# Tuning an antibody Fv against a TusA family sulfurtransferase

The starting design is an antibody Fv set against a sulfurtransferase TusA family protein from Candidatus Acidulodesulfobacterales.

Target sequence: MAEEKDLENEKPDEILDVVGEVCPNTELMAEKKLSKMKVGQVLEVYTDHEAAIENSFPSMLNKLKYPYYVIKTGPRKYTLKIRKTS

Starting design: VH: EVQLVESGGGLVKPGGSLRLSCAASGFTFSSSEINWVRQAPGKGLEWVGRIRSKSSGSPTDYAAPVKGRFTISRDDSKNTLYLQMNSLKSEDTAVYYCTTLLYDTDELRPVEYWGQGTLVTVSS VL: QSVLTQPPSVSGAPGQRVTISCTGSSSNIEAYDVVYWYQQLPGTAPKLIIYGDNKRLSGVPDRFSASKSGPSASLAITGLQAEDEADYYCQSWDESLDDEMVFGTGTKVTVL

Numbering is sequential along each chain. Every structure and binding verdict here comes from computation, not measurement.

The light chain lies along target Lys72 to Pro75, using Tyr32, Asp33, Val34, Tyr36 and Trp93. Heavy-chain CDR-H3 covers target Ile15 and Tyr46. Salt bridges join heavy-chain Glu33 to target Lys77, and light-chain Glu95 and Asp99 to target Lys72 and Arg76, respectively.

Each variant is built on the best design so far, called the parent sequence.

## Variant 1

How should heavy-chain Ser31Asn rank against the parent sequence in predicted binding? Above it. Neither side chain at this CDR-H1 position holds a steady target contact. Light-chain Asn54 newly meets target Asn9, but the contacts offer no direct explanation. Asn31 is carried forward.

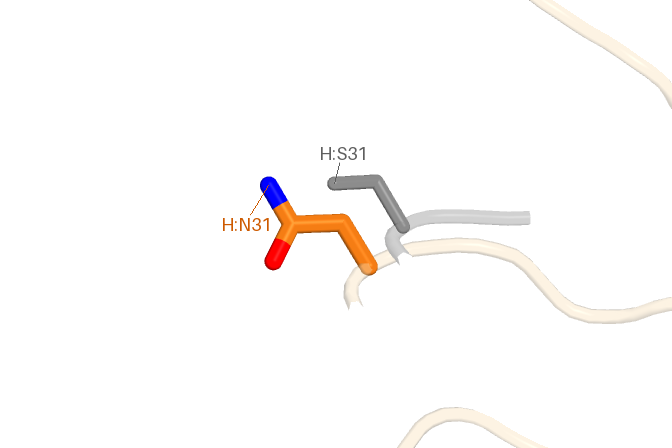
Heavy-chain Ser31Asn, with the old side chain gray, the new one orange and no target residue (blue in the close-ups) near enough to draw. Dashes in these pictures mark polar contacts in a single prediction; the text counts only contacts that most of the models share.

## Variant 2

A quick check on light-chain Tyr36Asn: predicted gain, loss or wash? A large loss. Tyr36 in CDR-L1 hydrogen-bonds to the backbone of target Thr73, whereas Asn makes no lasting contact. Neighboring contacts also disappear, including light-chain Tyr32 against target Gly74, so the ring may help support the surrounding loops.

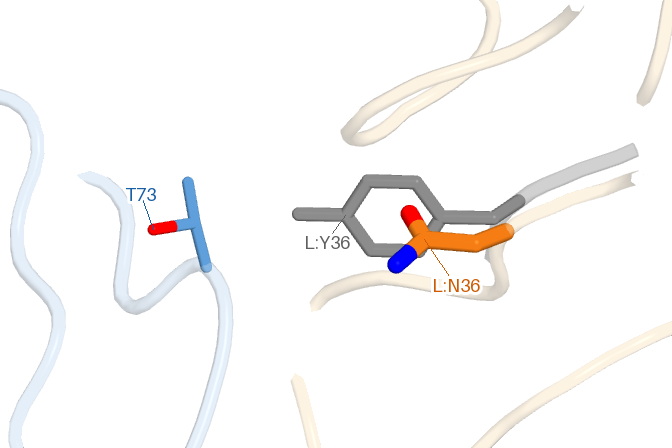
Light-chain Tyr36Asn beside target Thr73.

## Variant 3

Is heavy-chain Arg52Ile/Tyr103Gly expected to be beneficial, detrimental or neutral? Strongly detrimental. Ile52 in CDR-H2 still leans on target Arg76, without the clash of like charges. In CDR-H3, Gly103 makes a backbone hydrogen bond to target Asp17 but gives up the ring's packing against Asp17, Val19 and Tyr46. The salt bridge to target Lys77 also breaks. Lost packing plausibly matters, though neither mutation is tested alone.

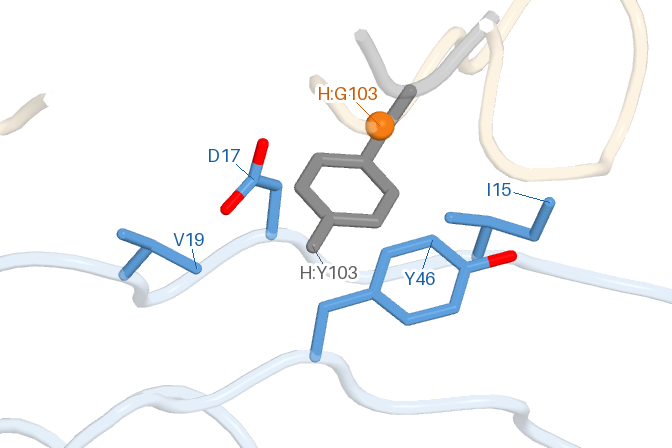
Heavy-chain Tyr103Gly with target Ile15, Asp17, Val19 and Tyr46.

## Variant 4

Could you tell whether heavy-chain Arg52Gly/Glu107Gly gains or loses predicted affinity? It loses heavily, and the model cannot place the binder reliably. In the parent sequence, Arg52 rests against target Arg76, while Glu107 has no stable contact. Two new glycines might leave the loops too flexible.

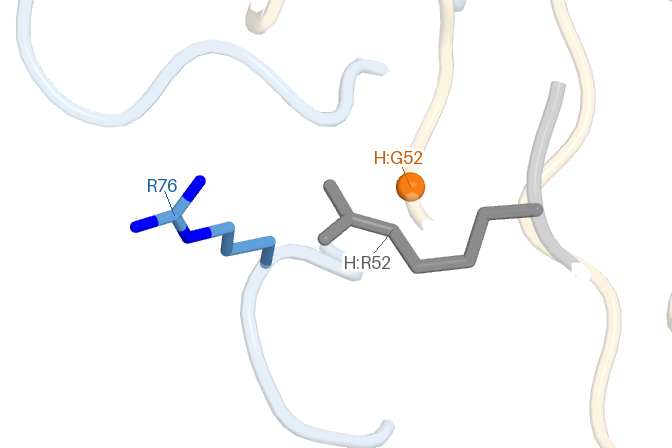
Heavy-chain Arg52Gly near target Arg76.

## Variant 5

Where should heavy-chain Arg109Gly with light-chain Trp93Tyr rank in predicted binding? Above the parent sequence. In CDR-L3, Tyr93 keeps the packing on target Gly74 and Pro75 and adds Lys77, while light-chain Asp53 picks up target Asn9. Heavy-chain position 109 only grazes the target before and after, though removing its positive charge near target Lys11 could help. Credit cannot be divided, and both mutations are carried forward.

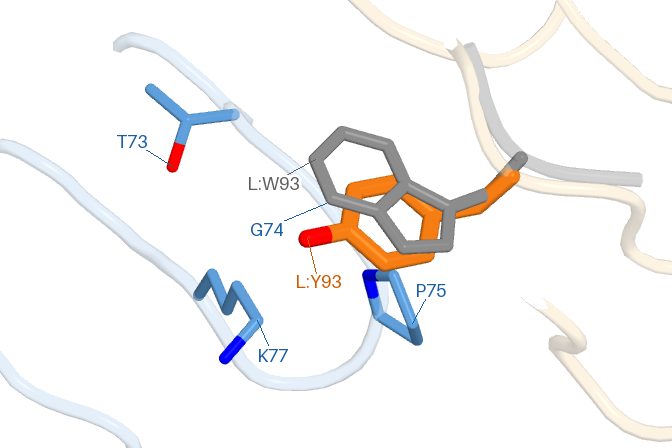
Light-chain Trp93Tyr with target Thr73, Gly74, Pro75 and Lys77.

## Variant 6

Is heavy-chain Arg52Lys/Tyr103Gly a predicted gain, loss or wash? A large loss, with no trustworthy binding arrangement. Lys preserves the charge at position 52, but Gly again removes the ring lying on target Asp17 and Tyr46. That shared mutation casts suspicion on losing Tyr103, although Arg52 changes both times too.

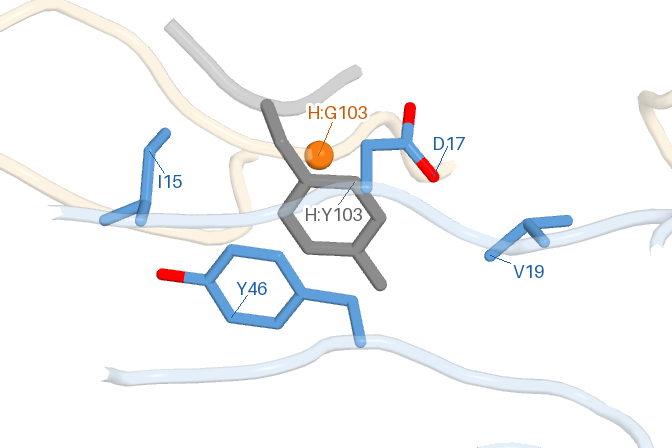
Heavy-chain Tyr103Gly, overlaid on the earlier pose, with target Ile15, Asp17, Val19 and Tyr46.

## Variant 7

Which word fits the prediction for heavy-chain Tyr103Asp with light-chain Tyr32Phe: beneficial, detrimental or neutral? Detrimental, severely so, and the docking becomes uncertain. Asp103 would replace an aromatic ring with a negative charge beside target Asp17. Phe32 drops only the hydroxyl from the ring that covers target Lys72, Gly74 and Pro75, so chemistry makes Asp103 the likelier cause.

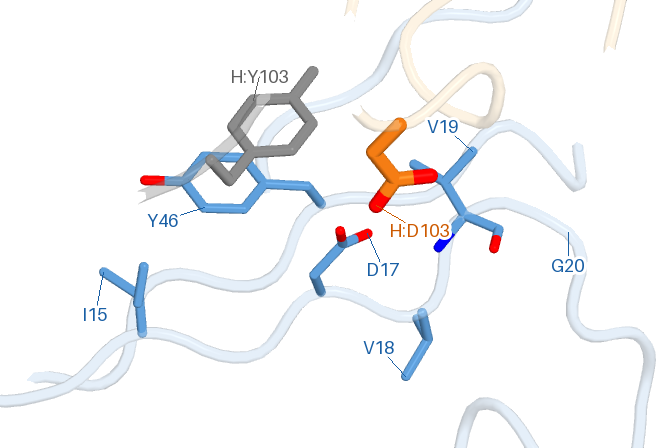
Heavy-chain Tyr103Asp, overlaid on the earlier pose, with target Ile15, Asp17, Val19 and Tyr46.

## Variant 8

Does heavy-chain Arg52Ala with light-chain Tyr93Gln gain or lose modelled affinity? It loses a great deal. Ala52 still touches target Arg76, but Gln93 keeps only Gly74, releasing Pro75 and Lys77. Light-chain Tyr32 loses its packing too, and new CDR-H2 contacts do not compensate. Flat rings often suit glycine and proline surfaces, which may be what Gln lacks.

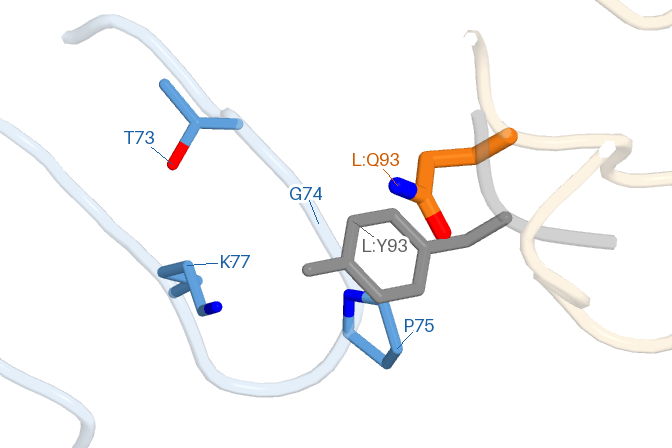
Light-chain Tyr93Gln with target Thr73, Gly74, Pro75 and Lys77.

## Variant 9

How should light-chain Glu95Lys rank in predicted binding? Far below the parent sequence. By now Glu95 in CDR-L3 only brushes target Lys72, yet with Lys that contact fades and the binder shifts. A negative charge probably suits this positive stretch even without a firm salt bridge.

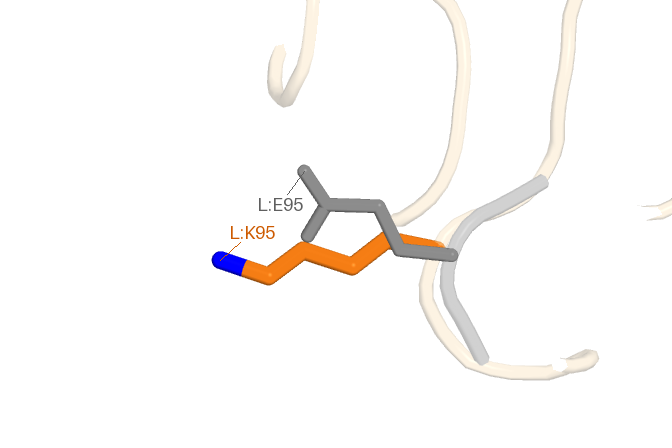
Light-chain Glu95Lys, with the old binder overlaid on the new pose and no target residue near enough to draw.

## Variant 10

What about heavy-chain Leu108Arg with light-chain Tyr32Ser: predicted gain, loss or wash? A large loss, leaving no dependable model of the complex. Leu108 in CDR-H3 packs against target Glu14 and Ile15, where Arg would bring charge onto a partly hydrophobic patch. Ser32 removes the ring over target Pro75. Either could be responsible.

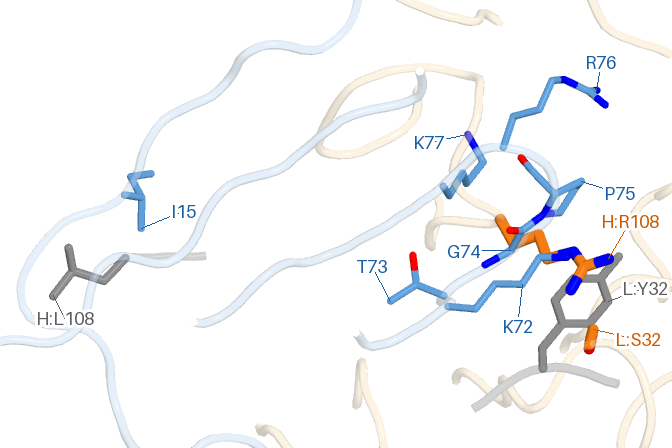
Heavy-chain Leu108Arg and light-chain Tyr32Ser, overlaid on the earlier pose, with target Ile15 and Lys72 through Lys77.

## Variant 11

Would you expect heavy-chain Asn31Leu with light-chain Tyr32Arg to be beneficial, detrimental or neutral? It is computed to be strongly detrimental, and the binder's placement is unresolved. Asn31 merely skims target Val19. Arg32 looks the more disruptive, swapping a packed ring for a positive charge near target Lys72.

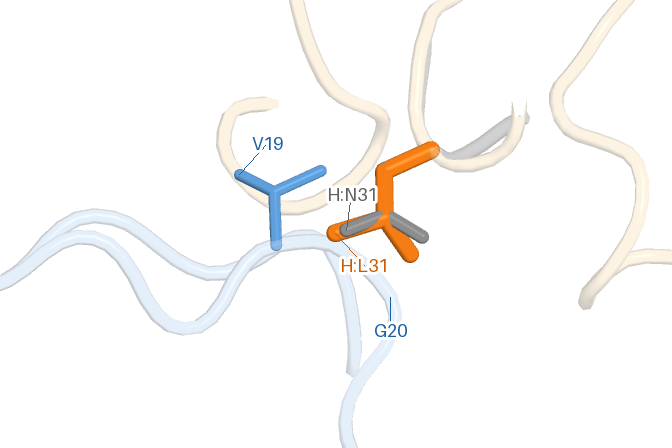
Heavy-chain Asn31Leu, overlaid on the earlier pose, with target Val19 and Gly20.

## Variant 12

Can you say whether light-chain Tyr32Leu/Glu95Met gains or loses predicted affinity? It loses substantially. Neither new side chain stays on the target, the binder moves, and hydrogen bonds to target Thr73 and Asn9 vanish. Hydrophobic bulk apparently cannot replace this pairing of a ring and an acid around target Lys72.

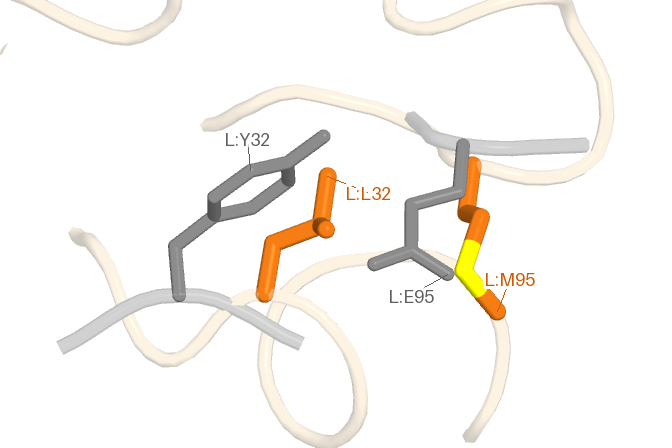
Light-chain Tyr32Leu/Glu95Met, with the old binder overlaid on the new pose and no target residue near enough to draw.

## Variant 13

Where does heavy-chain Leu108Ile with light-chain Tyr36Gly rank in predicted binding? Far below the parent sequence, with no convincing fit. Ile108 keeps a hydrophobic group available for target Ile15, while Gly36 removes the side chain reaching target Thr73. Variant 2 suggests that losing Tyr36 could be enough.

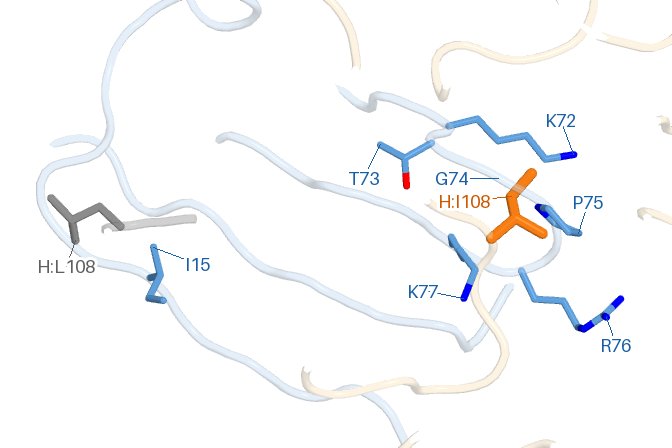
Heavy-chain Leu108Ile, overlaid on the earlier pose, with target Ile15 and Lys72 through Lys77.

## Variant 14

Is heavy-chain Gly109Arg with light-chain Asp33Asn a modelled gain, loss or wash? A large loss, and the orientation is in doubt. Asp33 in CDR-L1 packs against target Ile71 and Lys72 and binds the Lys72 backbone through both its side chain and its own backbone. Arg109 docks in earlier designs, hinting that Asp33's charge matters, though this is not isolated.

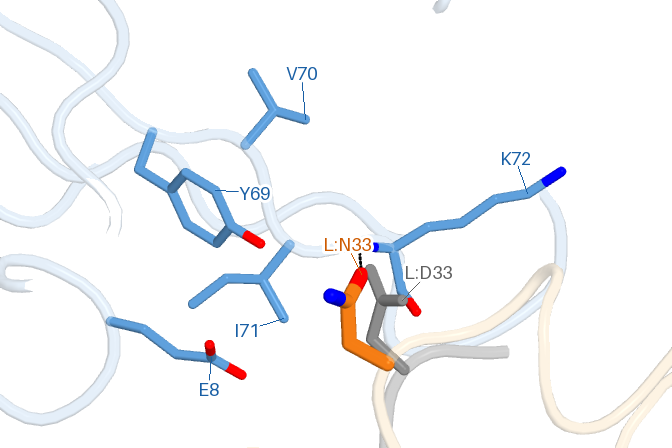
Light-chain Asp33Asn with target Glu8 and Tyr69 through Lys72.

## Variant 15

Is light-chain Lys55Ile predicted to be beneficial, detrimental or neutral? Detrimental. Lys55 in CDR-L2 donates a hydrogen bond to the backbone of target Glu8. The Ile side chain cannot, and only grazes target Asn9, which likely explains the decline.

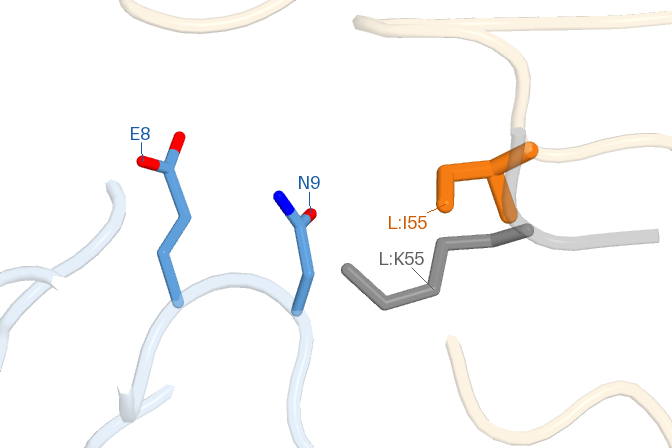
Light-chain Lys55Ile with target Glu8 and Asn9.

## Variant 16

Would you say heavy-chain Val111Lys/Glu112Asp gains or loses predicted affinity? It gains. Neither CDR-H3 position steadily touches the target before or after, so the contacts leave this unexplained. Light-chain Tyr36 even loses its bond to target Thr73, suggesting that its value lies more in its bulk. Both mutations are carried forward.

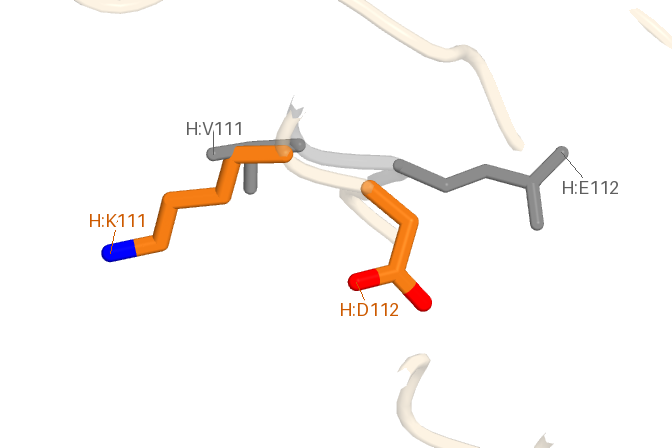
Heavy-chain Val111Lys/Glu112Asp, with no target residue near enough to draw.

## What the predictions favor

The best design combines heavy-chain Ser31Asn/Arg109Gly/Val111Lys/Glu112Asp with light-chain Trp93Tyr. Its predicted binding is far better than the starting design's, and its interface is modelled with confidence.

Final design: VH: EVQLVESGGGLVKPGGSLRLSCAASGFTFSNSEINWVRQAPGKGLEWVGRIRSKSSGSPTDYAAPVKGRFTISRDDSKNTLYLQMNSLKSEDTAVYYCTTLLYDTDELGPKDYWGQGTLVTVSS VL: QSVLTQPPSVSGAPGQRVTISCTGSSSNIEAYDVVYWYQQLPGTAPKLIIYGDNKRLSGVPDRFSASKSGPSASLAITGLQAEDEADYYCQSYDESLDDEMVFGTGTKVTVL

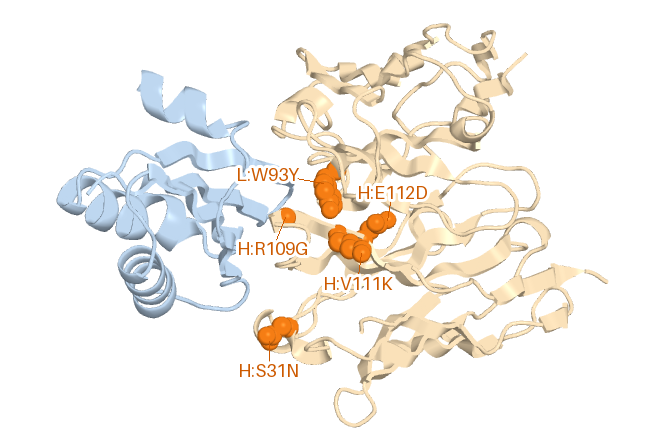
The final complex, with the target pale blue, the binder pale orange and side chains that differ from the start as orange spheres.

The predictions favor aromatic rings at light-chain 32 and 93 over target Gly74 and Pro75, supported by light-chain Tyr36. On the neighboring strands, they favor heavy-chain Tyr103 against target Asp17 and Tyr46, and Leu108 against target Ile15.

Acidic side chains suit the target's basic stretch: light-chain Asp33 and Glu95 near Lys72, light-chain Asp99 at Arg76, and heavy-chain Glu33 at Lys77. Target Glu8 and Asn9 call for hydrogen-bonding partners, supplied by light-chain Lys55 and Asp53.

The predictions argue against stripping out the rings, placing positive charge near target Lys72, or making light-chain 55 hydrophobic. Heavy-chain Arg52 also seems best retained despite facing target Arg76, although it is only ever mutated alongside another residue. That caveat covers most of these positions: among the anchors, only light-chain Tyr36, Lys55 and Glu95 are tested singly.